# Shaping a nanobody to the helix and strand of a DUF1902 protein

The surface covered by this nanobody (VHH) comprises a helix, an adjacent strand and the loop connecting them, and is largely nonpolar. It belongs to a DUF1902 domain-containing protein from Sphingomonadales. All structures and outcomes here come from computation, with no affinity measured.

Target sequence: MKPEPILSVQVAVEWDDEAGVWVATSDDVPGLTAEHADFRALQGIVLELIPVLLVENDMLPDLHGQQQLPVHIAASALAKGKALVAA

Starting nanobody: QVQLVESGGGSAQPGGSLRLSCAVSGSNEIIQFVGWFRQAPGKQRELVARILNIGDRPNYADSVKGRFTISRDNGWNTVYLQSNSLKPEDSAVYYCNVLGVGPGSFLLSWYWGQGTQVTVSS

This is the structural model for those sequences.
């Protein structure tokens, strides 16, 4: 059974406070996982890995015409802190 | 704005050779992938050979291993497919394919040439 055609790639990036890195994953691209302390560096790594994995997973686009594949990268971080309260 | 121009197709006898070329111009994108695909009448497209930017190691379809060699120049300005020991089954339109990503862009773009015909007499 063939997978559904993809129209875009959604990449979720979460900060791992214990490891001190951003962690990227995607449900749209089997096997995509990457991490880096610098968010901009992680974006570059993800953009390089996606085409590799698409080729390896036989998810190549149609041969006719040009095709573009938007990549949406969304980052979140959980930060817990205490506010200083004046008396 | 990326332009791909294939050349080197034509007619060959069985056991002969052809060298296909793909000139890549007009790109200010970072090239991630170059490849050769082919499509024979009534058949689906198939990947023939590829080079990924990461690893820079060629990969080939089983049907052409040992007979075809993909290569590129240092600047990715030209990609070649040396096609030796040609068979009638190799007859197809051969397409060059390039995948790029623009600087600071989150858009992966696939570019295809118009194709070059390879005909191996039966």
């Amino acid at each position: 059974m063939k997978p559904e055609p993809i129209l875009s790639v959604q990449v979720a990036v979460e900060w791992d406070d214990e490891a001190g890195v951003w962690v990227a994953t995607s449900d749209d691209v089997p096997g995509l996982t990457a991490e880096h302390a610098d968010f901009r560096a992680l974006q570059g790594i993800v953009l390089e890995l996606i085409p590799v994995l698409l080729v390896e997973n036989d998810m190549l686009p149609d041969l006719h015409g040009q095709q573009q594949l938007p990549v949406h990268i969304a980052a979140s971080a959980l930060a817990k802190g205490k506010a200083l309260v004046a008396a | 704005q990326v332009q791909l121009v294939e050349s080197g197709g034509g007619s060959a006898q069985p056991g002969g050779s052809l060298r296909l070329s793909c000139a890549v111009s007009g790109s200010n994108e970072i090239i991630q992938f170059v490849g050769w695909f082919r499509q024979a009448p009534g058949k689906q497209r198939e990947l023939v050979a590829r080079i990924l930017n990461i690893g820079d190691r060629p990969n080939y379809a089983d049907s052409v291993k040992g007979r075809f060699t993909i290569s590129r120049d240092n600047g990715w300005n030209t990609v070649y497919l040396q096609s030796n020991s040609l068979k009638p089954e190799d007859s197809a339109v051969y397409y060059c394919n390039v995948l790029g990503v623009g600087p600071g862009s989150f858009l992966l773009s696939w570019y295809w040439g118009q194709g070059t015909q390879v005909t191996v007499s039966s």

Numbering runs sequentially along each chain, without an antibody scheme. In the starting model, the binder's CDR3 lies along the target strand, with Phe106, Leu108 and Trp110 making backbone hydrogen bonds to target Val71, Leu69 and Gln67, respectively. CDR1 and CDR2 rest on the helix, while framework residues meet the loop. Every swap is in the binder, and each design is built from and compared with the current lead, initially the starting nanobody.

## 1. Leu52Ile/Ser109Phe/Trp110Arg

The binder carrying Leu52Ile/Ser109Phe/Trp110Arg is predicted to underperform the current lead, and cannot be placed reliably on the target. In the lead, CDR2 Leu52 touches target Val52, Ser109 hydrogen-bonds to target Gln68, and Trp110 covers target Leu60, Pro61 and Gln67. Phenylalanine cannot make the serine's side-chain bond, and arginine brings charge to a mostly nonpolar patch; either could contribute.

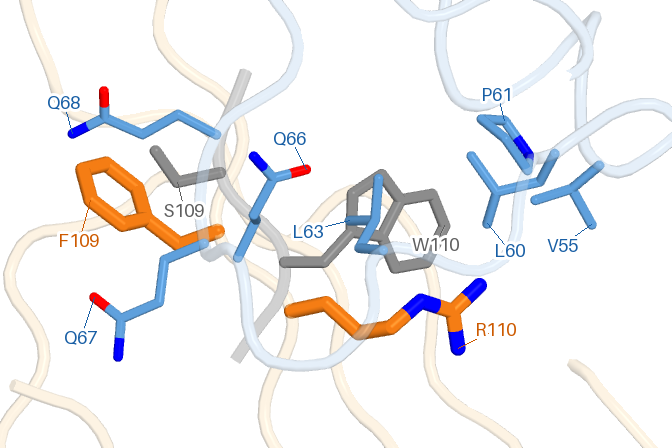
Trp110Arg and Ser109Phe near target Leu60, Pro61, Gln67 and Gln68, with old side chains gray, new ones orange and target residues blue. The close-ups each come from a single predicted structure, whose polar contacts are dashed; the discussion ignores those that don't recur across predictions.

## 2. Ile54Tyr/Leu108Ala

Ile54Tyr/Leu108Ala is predicted to impair binding, and the design's modelled position is uncertain. The lead's Ile54, in CDR2, rests against target Glu48, while Leu108 sits between helix and strand, touching target Ile50, Pro51, Leu69 and Val71. Alanine would leave much of that hydrophobic groove empty, although the tyrosine's effect cannot be separated out.

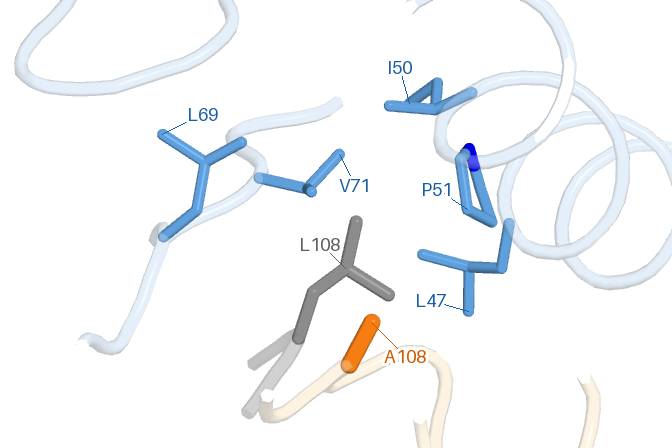
Leu108Ala, overlaid on the earlier pose, with target Ile50, Pro51, Leu69 and Val71.

## 3. Leu99Arg/Leu107Ser

The expected effect of Leu99Arg/Leu107Ser is to weaken binding. In the lead's CDR3, Leu99 meets target Pro51 and Leu107 lies across target Gln68 and Pro70. No dependable pose emerges, but a charge beside one proline and a shortened side chain beside the other could each cost nonpolar contact.

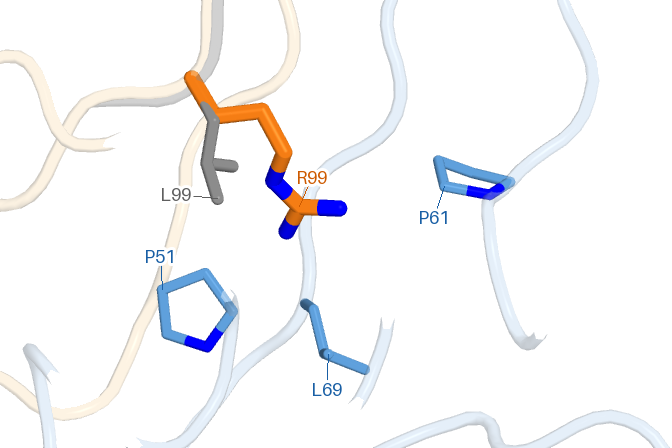
Leu99Arg, overlaid on the earlier pose, with target Pro51, Pro61 and Leu69.

## 4. Leu108Ala/Tyr111His

In predicted binding, Leu108Ala/Tyr111His is a step backward from the current lead, again without a settled pose. The lead's Tyr111, in CDR3, has no persistent target contact. Since both designs containing Ala108 lose ground, an underfilled groove is the simplest inference.

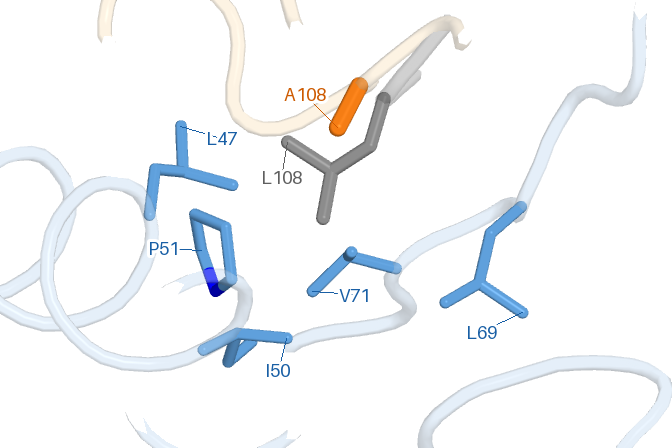
Leu108Ala, overlaid on the earlier pose, with target Leu47, Ile50, Pro51 and Val71.

## 5. Val101Met/Trp110Thr

With Val101Met/Trp110Thr, the nanobody is modelled as binding less well than the current lead. Its placement is unreliable, but the old contacts suggest a cause. Val101 in CDR3 does not steadily engage the target, whereas Trp110 spreads over target Leu60 and Pro61, which the much smaller threonine could scarcely cover.

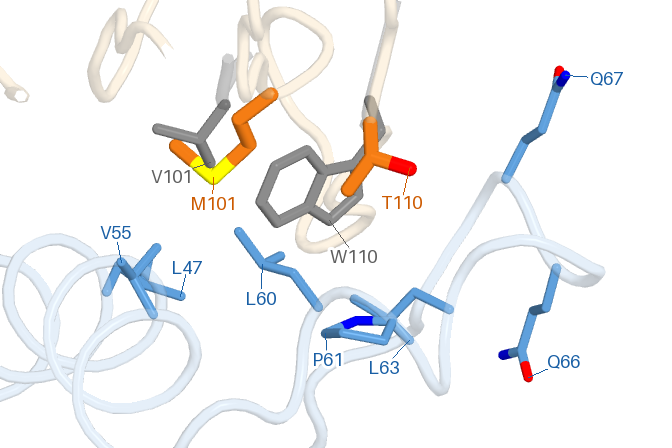
Trp110Thr and Val101Met near target Leu47, Leu60, Pro61 and Gln67.

## 6. Leu107Val/Trp110Tyr

Leu107Val/Trp110Tyr is expected to make little difference to binding. Val107 retains the contacts with target Gln68 and Pro70. Tyr110 keeps target Leu60 and the backbone bond to Gln67, but no longer reaches Pro61. Elsewhere, binder Phe33 gains target Pro51 and binder Arg50 loses target Val55. A smaller ring at 110 appears tolerable, and the lead is unchanged.

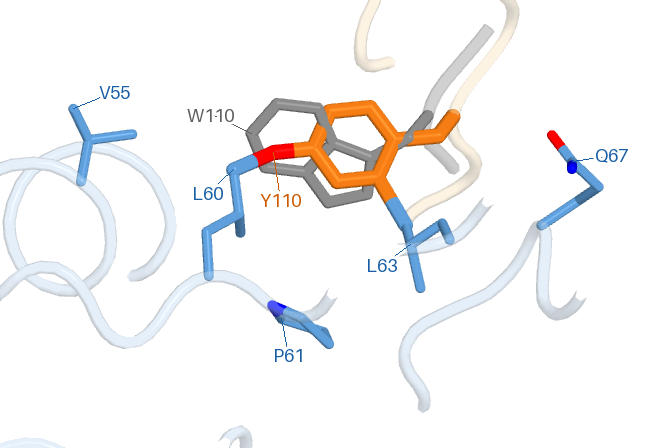
Trp110Tyr beside target Leu60, Pro61, Leu63 and Gln67.

## 7. Ile54Val/Phe106Gly

What Ile54Val/Phe106Gly does to predicted binding is weaken it, leaving the pose unresolved. Valine only trims the side chain facing target Glu48. Glycine removes the whole ring that meets target Gln43, Leu47 and Ile73, and may loosen the backbone bonded to target Val71, making it the likelier cause.

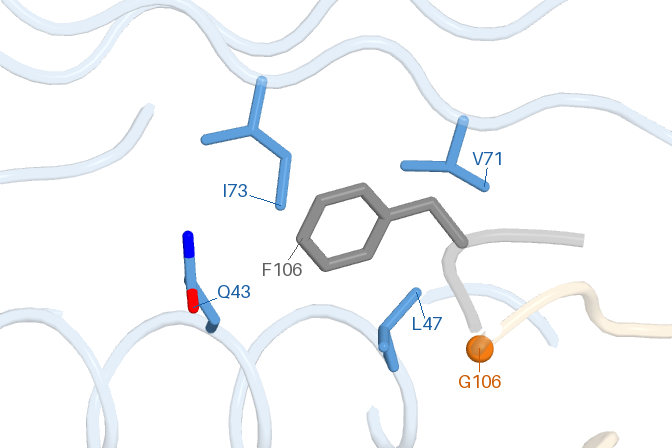
Phe106Gly, overlaid on the earlier pose, with target Gln43, Leu47, Val71 and Ile73.

## 8. Leu52Ala/Leu108Ser/Tyr111Trp

Leu52Ala/Leu108Ser/Tyr111Trp falls behind the current lead in computed binding and yields no trustworthy complex. Alanine shortens the side chain touching target Val52, while serine offers a small polar group to the hydrophobic groove. A larger ring at 111, previously without steady contact, apparently does not compensate.

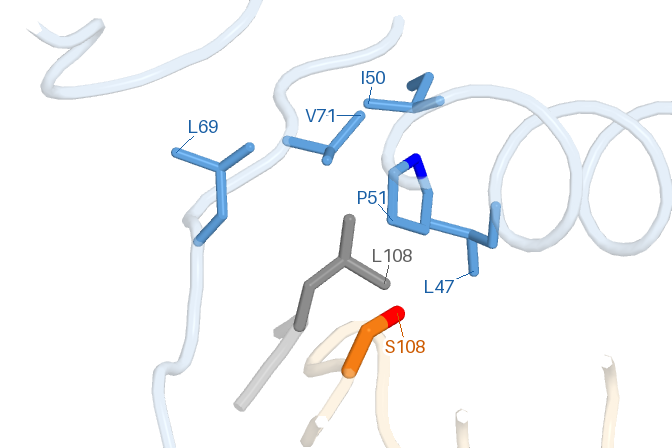
Leu108Ser among target Ile50, Pro51, Leu69 and Val71.

## 9. Phe33Leu/Phe106Arg/Leu108Phe

The design bearing Phe33Leu/Phe106Arg/Leu108Phe is expected to underperform the current lead. It removes the CDR1 ring touching target Val55, introduces charge where Phe106 met target Leu47 and Ile73, and enlarges the groove residue. Arginine seems poorly suited to those aliphatic neighbours, but without a reliable pose no swap can be singled out.

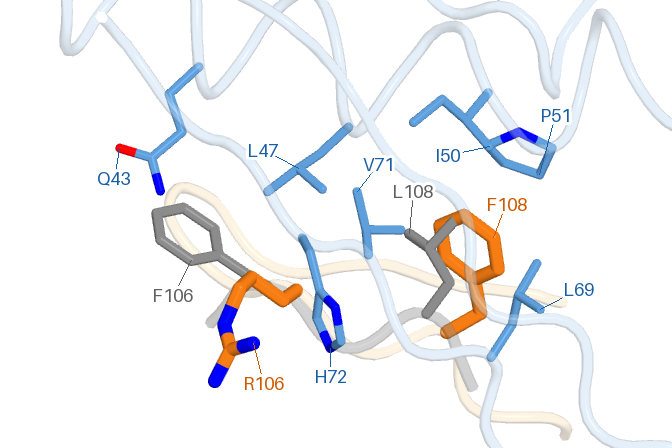
Leu108Phe and Phe106Arg near target Gln43, Leu47, Ile50 and Val71.

## 10. Ile54His/Trp110Leu

Ile54His/Trp110Leu is predicted to leave binding about where it was. His54 only grazes target Glu48. Leu110 trades the tryptophan's side-chain contacts for target Leu63 and preserves the backbone bond to Gln67. A sizeable hydrophobic residue may therefore suffice here, even without a ring. Neither swap is retained.

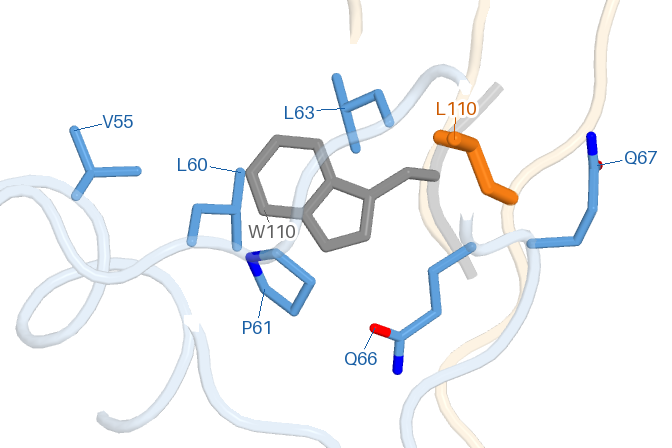
Trp110Leu beside target Leu60, Pro61, Leu63 and Gln67.

## 11. Phe33Leu/Leu108His/Tyr111Val

The modelled effect of Phe33Leu/Leu108His/Tyr111Val is weaker binding, with an uncertain pose. Histidine has bulk, but its polar nitrogens would find few partners among the target's Ile50, Pro51, Leu69 and Val71 side chains. Leu33, present in both this design and design 9, could also contribute by altering the contact with target Val55.

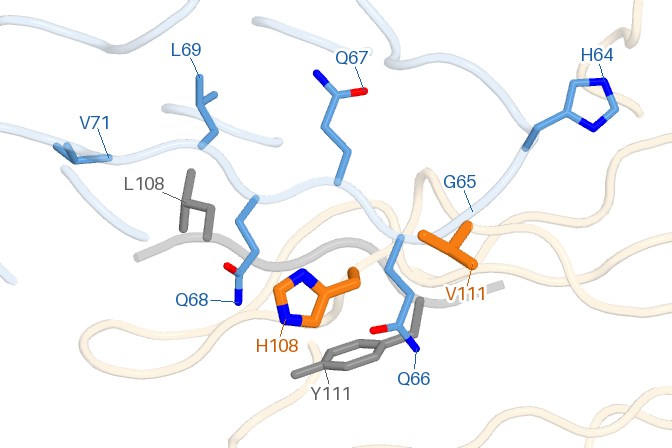
Leu108His and Tyr111Val, overlaid on the earlier pose, with target Gln67, Gln68, Leu69 and Val71.

## 12. Ser105Leu/Leu107Met/Tyr111Phe

In predicted binding, Ser105Leu/Leu107Met/Tyr111Phe is neither a gain nor a loss, though its uncertain pose makes the tie doubtful. The lead's Ser105, in CDR3, only brushes target Leu47, and methionine might replace Leu107 against target Gln68 and Pro70. No new contacts are available to explain the result, and the lead stands.

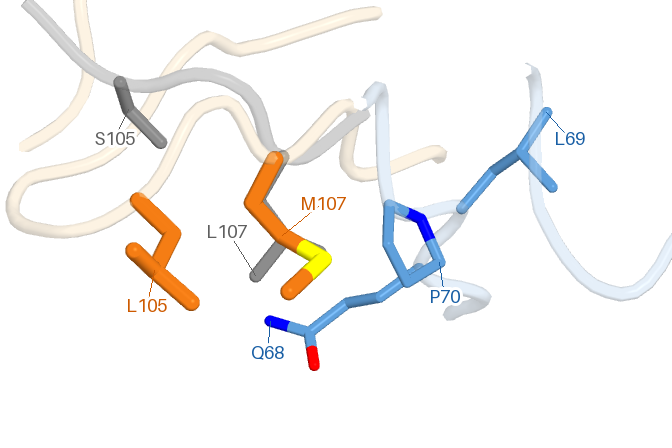
Leu107Met and Ser105Leu near target Gln68, Leu69 and Pro70.

## 13. Glu29Asp/Phe33Ile/Trp110Phe

The binder carrying Glu29Asp/Phe33Ile/Trp110Phe is predicted to outperform the current lead, and replaces it. Position 29 in CDR1 has no steady contact before or after. Ile33 meets target Pro51 instead of Val55, and binder Ile54 gains target Val52. Phe110 keeps the tryptophan's contacts and backbone bond while adding target Leu63. The compact, nonpolar ring may fit the loop better, although the credit belongs to the combination.

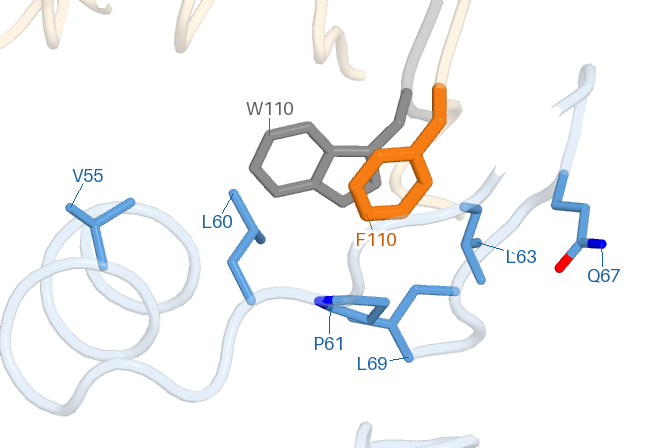
Trp110Phe beside target Leu60, Pro61, Leu63 and Gln67.

## 14. Ile54Trp/Leu108Phe

Ile54Trp/Leu108Phe is predicted to improve binding by a large margin, and this design becomes the current lead. Trp54 keeps target Glu48 but loses Val52, while binder Ile33 gains target Leu60. In the preceding lead, Leu108 touches target Pro51, Leu69 and Val71; Phe108 also reaches Leu47 and Ile50, with its backbone bond intact.

Fuller occupation of the groove is a plausible explanation, though Trp54 may contribute. Phe108 also appears in design 9, so that loss may reflect its accompanying swaps or the different background.

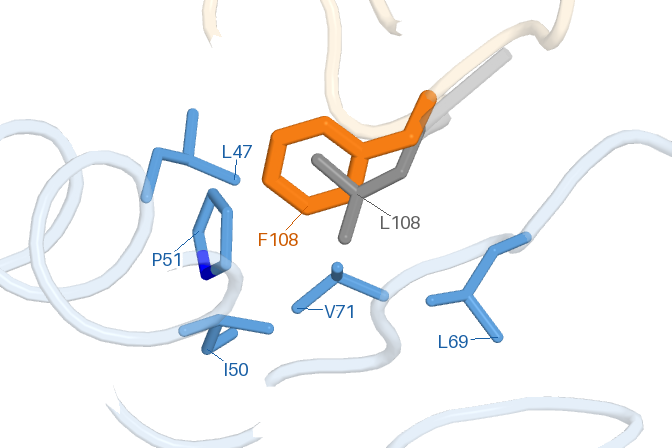
Leu108Phe among target Leu47, Ile50, Pro51, Leu69 and Val71.

## 15. Leu52Asp/Ser105Asn/Leu107Gln

What Leu52Asp/Ser105Asn/Leu107Gln does to computed binding is weaken it severely, and no credible pose remains. The lead's Leu52 lies against target Val52 and Val55, where aspartate would pay to shed water without finding a countercharge. That seems a likelier cause than changing the marginal Ser105, or placing glutamine, which retains a hydrocarbon stem, against target Gln68 and Pro70.

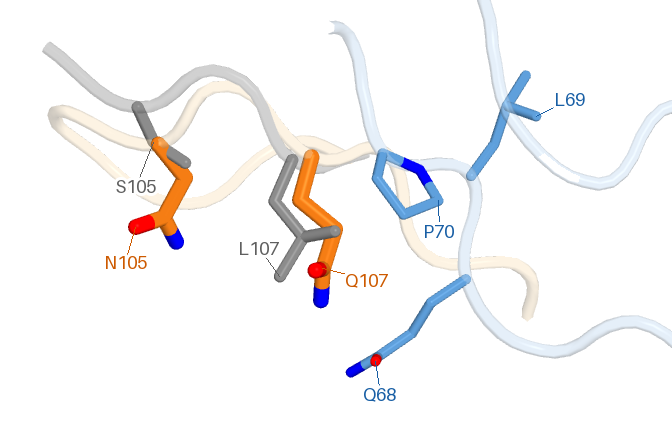
Leu107Gln and Ser105Asn near target Gln68, Leu69 and Pro70.

## 16. Asn59His/Phe106Leu/Leu107Glu

In predicted binding, Asn59His/Phe106Leu/Leu107Glu is an improvement over the current lead, and is carried forward. His59 in CDR2 makes a firm contact with target Val55, which asparagine only skimmed. Leu106 gives up side-chain contact with target Gln43 and Val71 but retains Leu47, Ile73 and the backbone bond. Glu107 still lies across target Gln68 and Pro70, suggesting that this position accepts charge.

Target Asp62 also joins the interface, touching binder Phe37 and Phe110 and forming a salt bridge with binder Arg50. The gain may thus be partly indirect, and no individual swap can claim it.

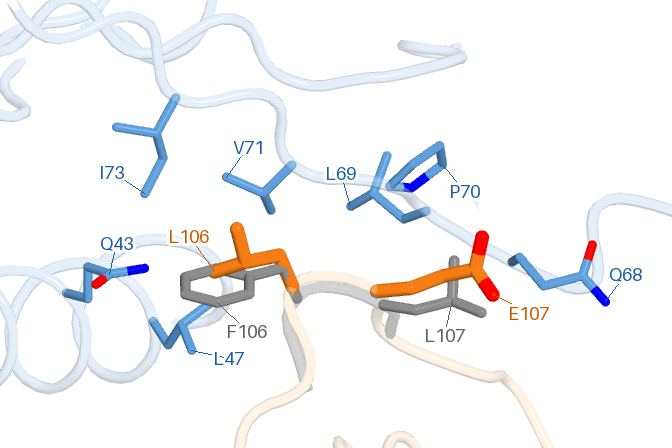
Phe106Leu and Leu107Glu near target Leu47, Gln68, Pro70 and Ile73.

## What the target asks of a binder

Design 16 is the best overall, combining the swaps of designs 13, 14 and 16. It is predicted to bind far better than the starting nanobody, with a confidently modelled interface.

Final nanobody: QVQLVESGGGSAQPGGSLRLSCAVSGSNDIIQIVGWFRQAPGKQRELVARILNWGDRPHYADSVKGRFTISRDNGWNTVYLQSNSLKPEDSAVYYCNVLGVGPGSLEFSFYWGQGTQVTVSS

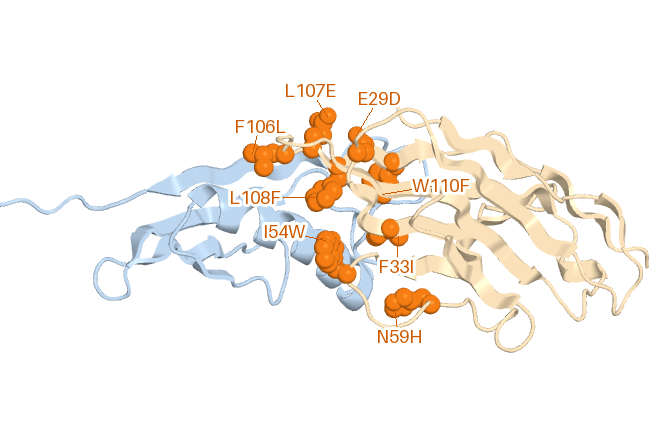
The final complex, with the target pale blue, the binder pale orange and side chains differing from the start as orange spheres.

The predictions favor a CDR3 that keeps its backbone bonded to target Gln67, Leu69 and Val71 and presents hydrophobic side chains at alternating positions. Binder position 106 suits leucine or phenylalanine against target Leu47 and Ile73. At 108, the best designs have phenylalanine between helix and strand. At 110 they have phenylalanine against the loop, although tryptophan, tyrosine and leucine appear tolerable. Position 107 is more permissive, accommodating leucine, valine or glutamate.

Around this core, the favored binder sets Ile33, Leu52, Trp54, His59 and Leu99 against the target helix, and pairs Arg50 with target Asp62. Because swaps always come in groups, the cautions are inferences. The predictions disfavor designs with glycine or arginine at 106, small or polar residues at 108, arginine or threonine at 110, or replacements of Leu52 or Leu99, especially where charge would meet the target's nonpolar surface.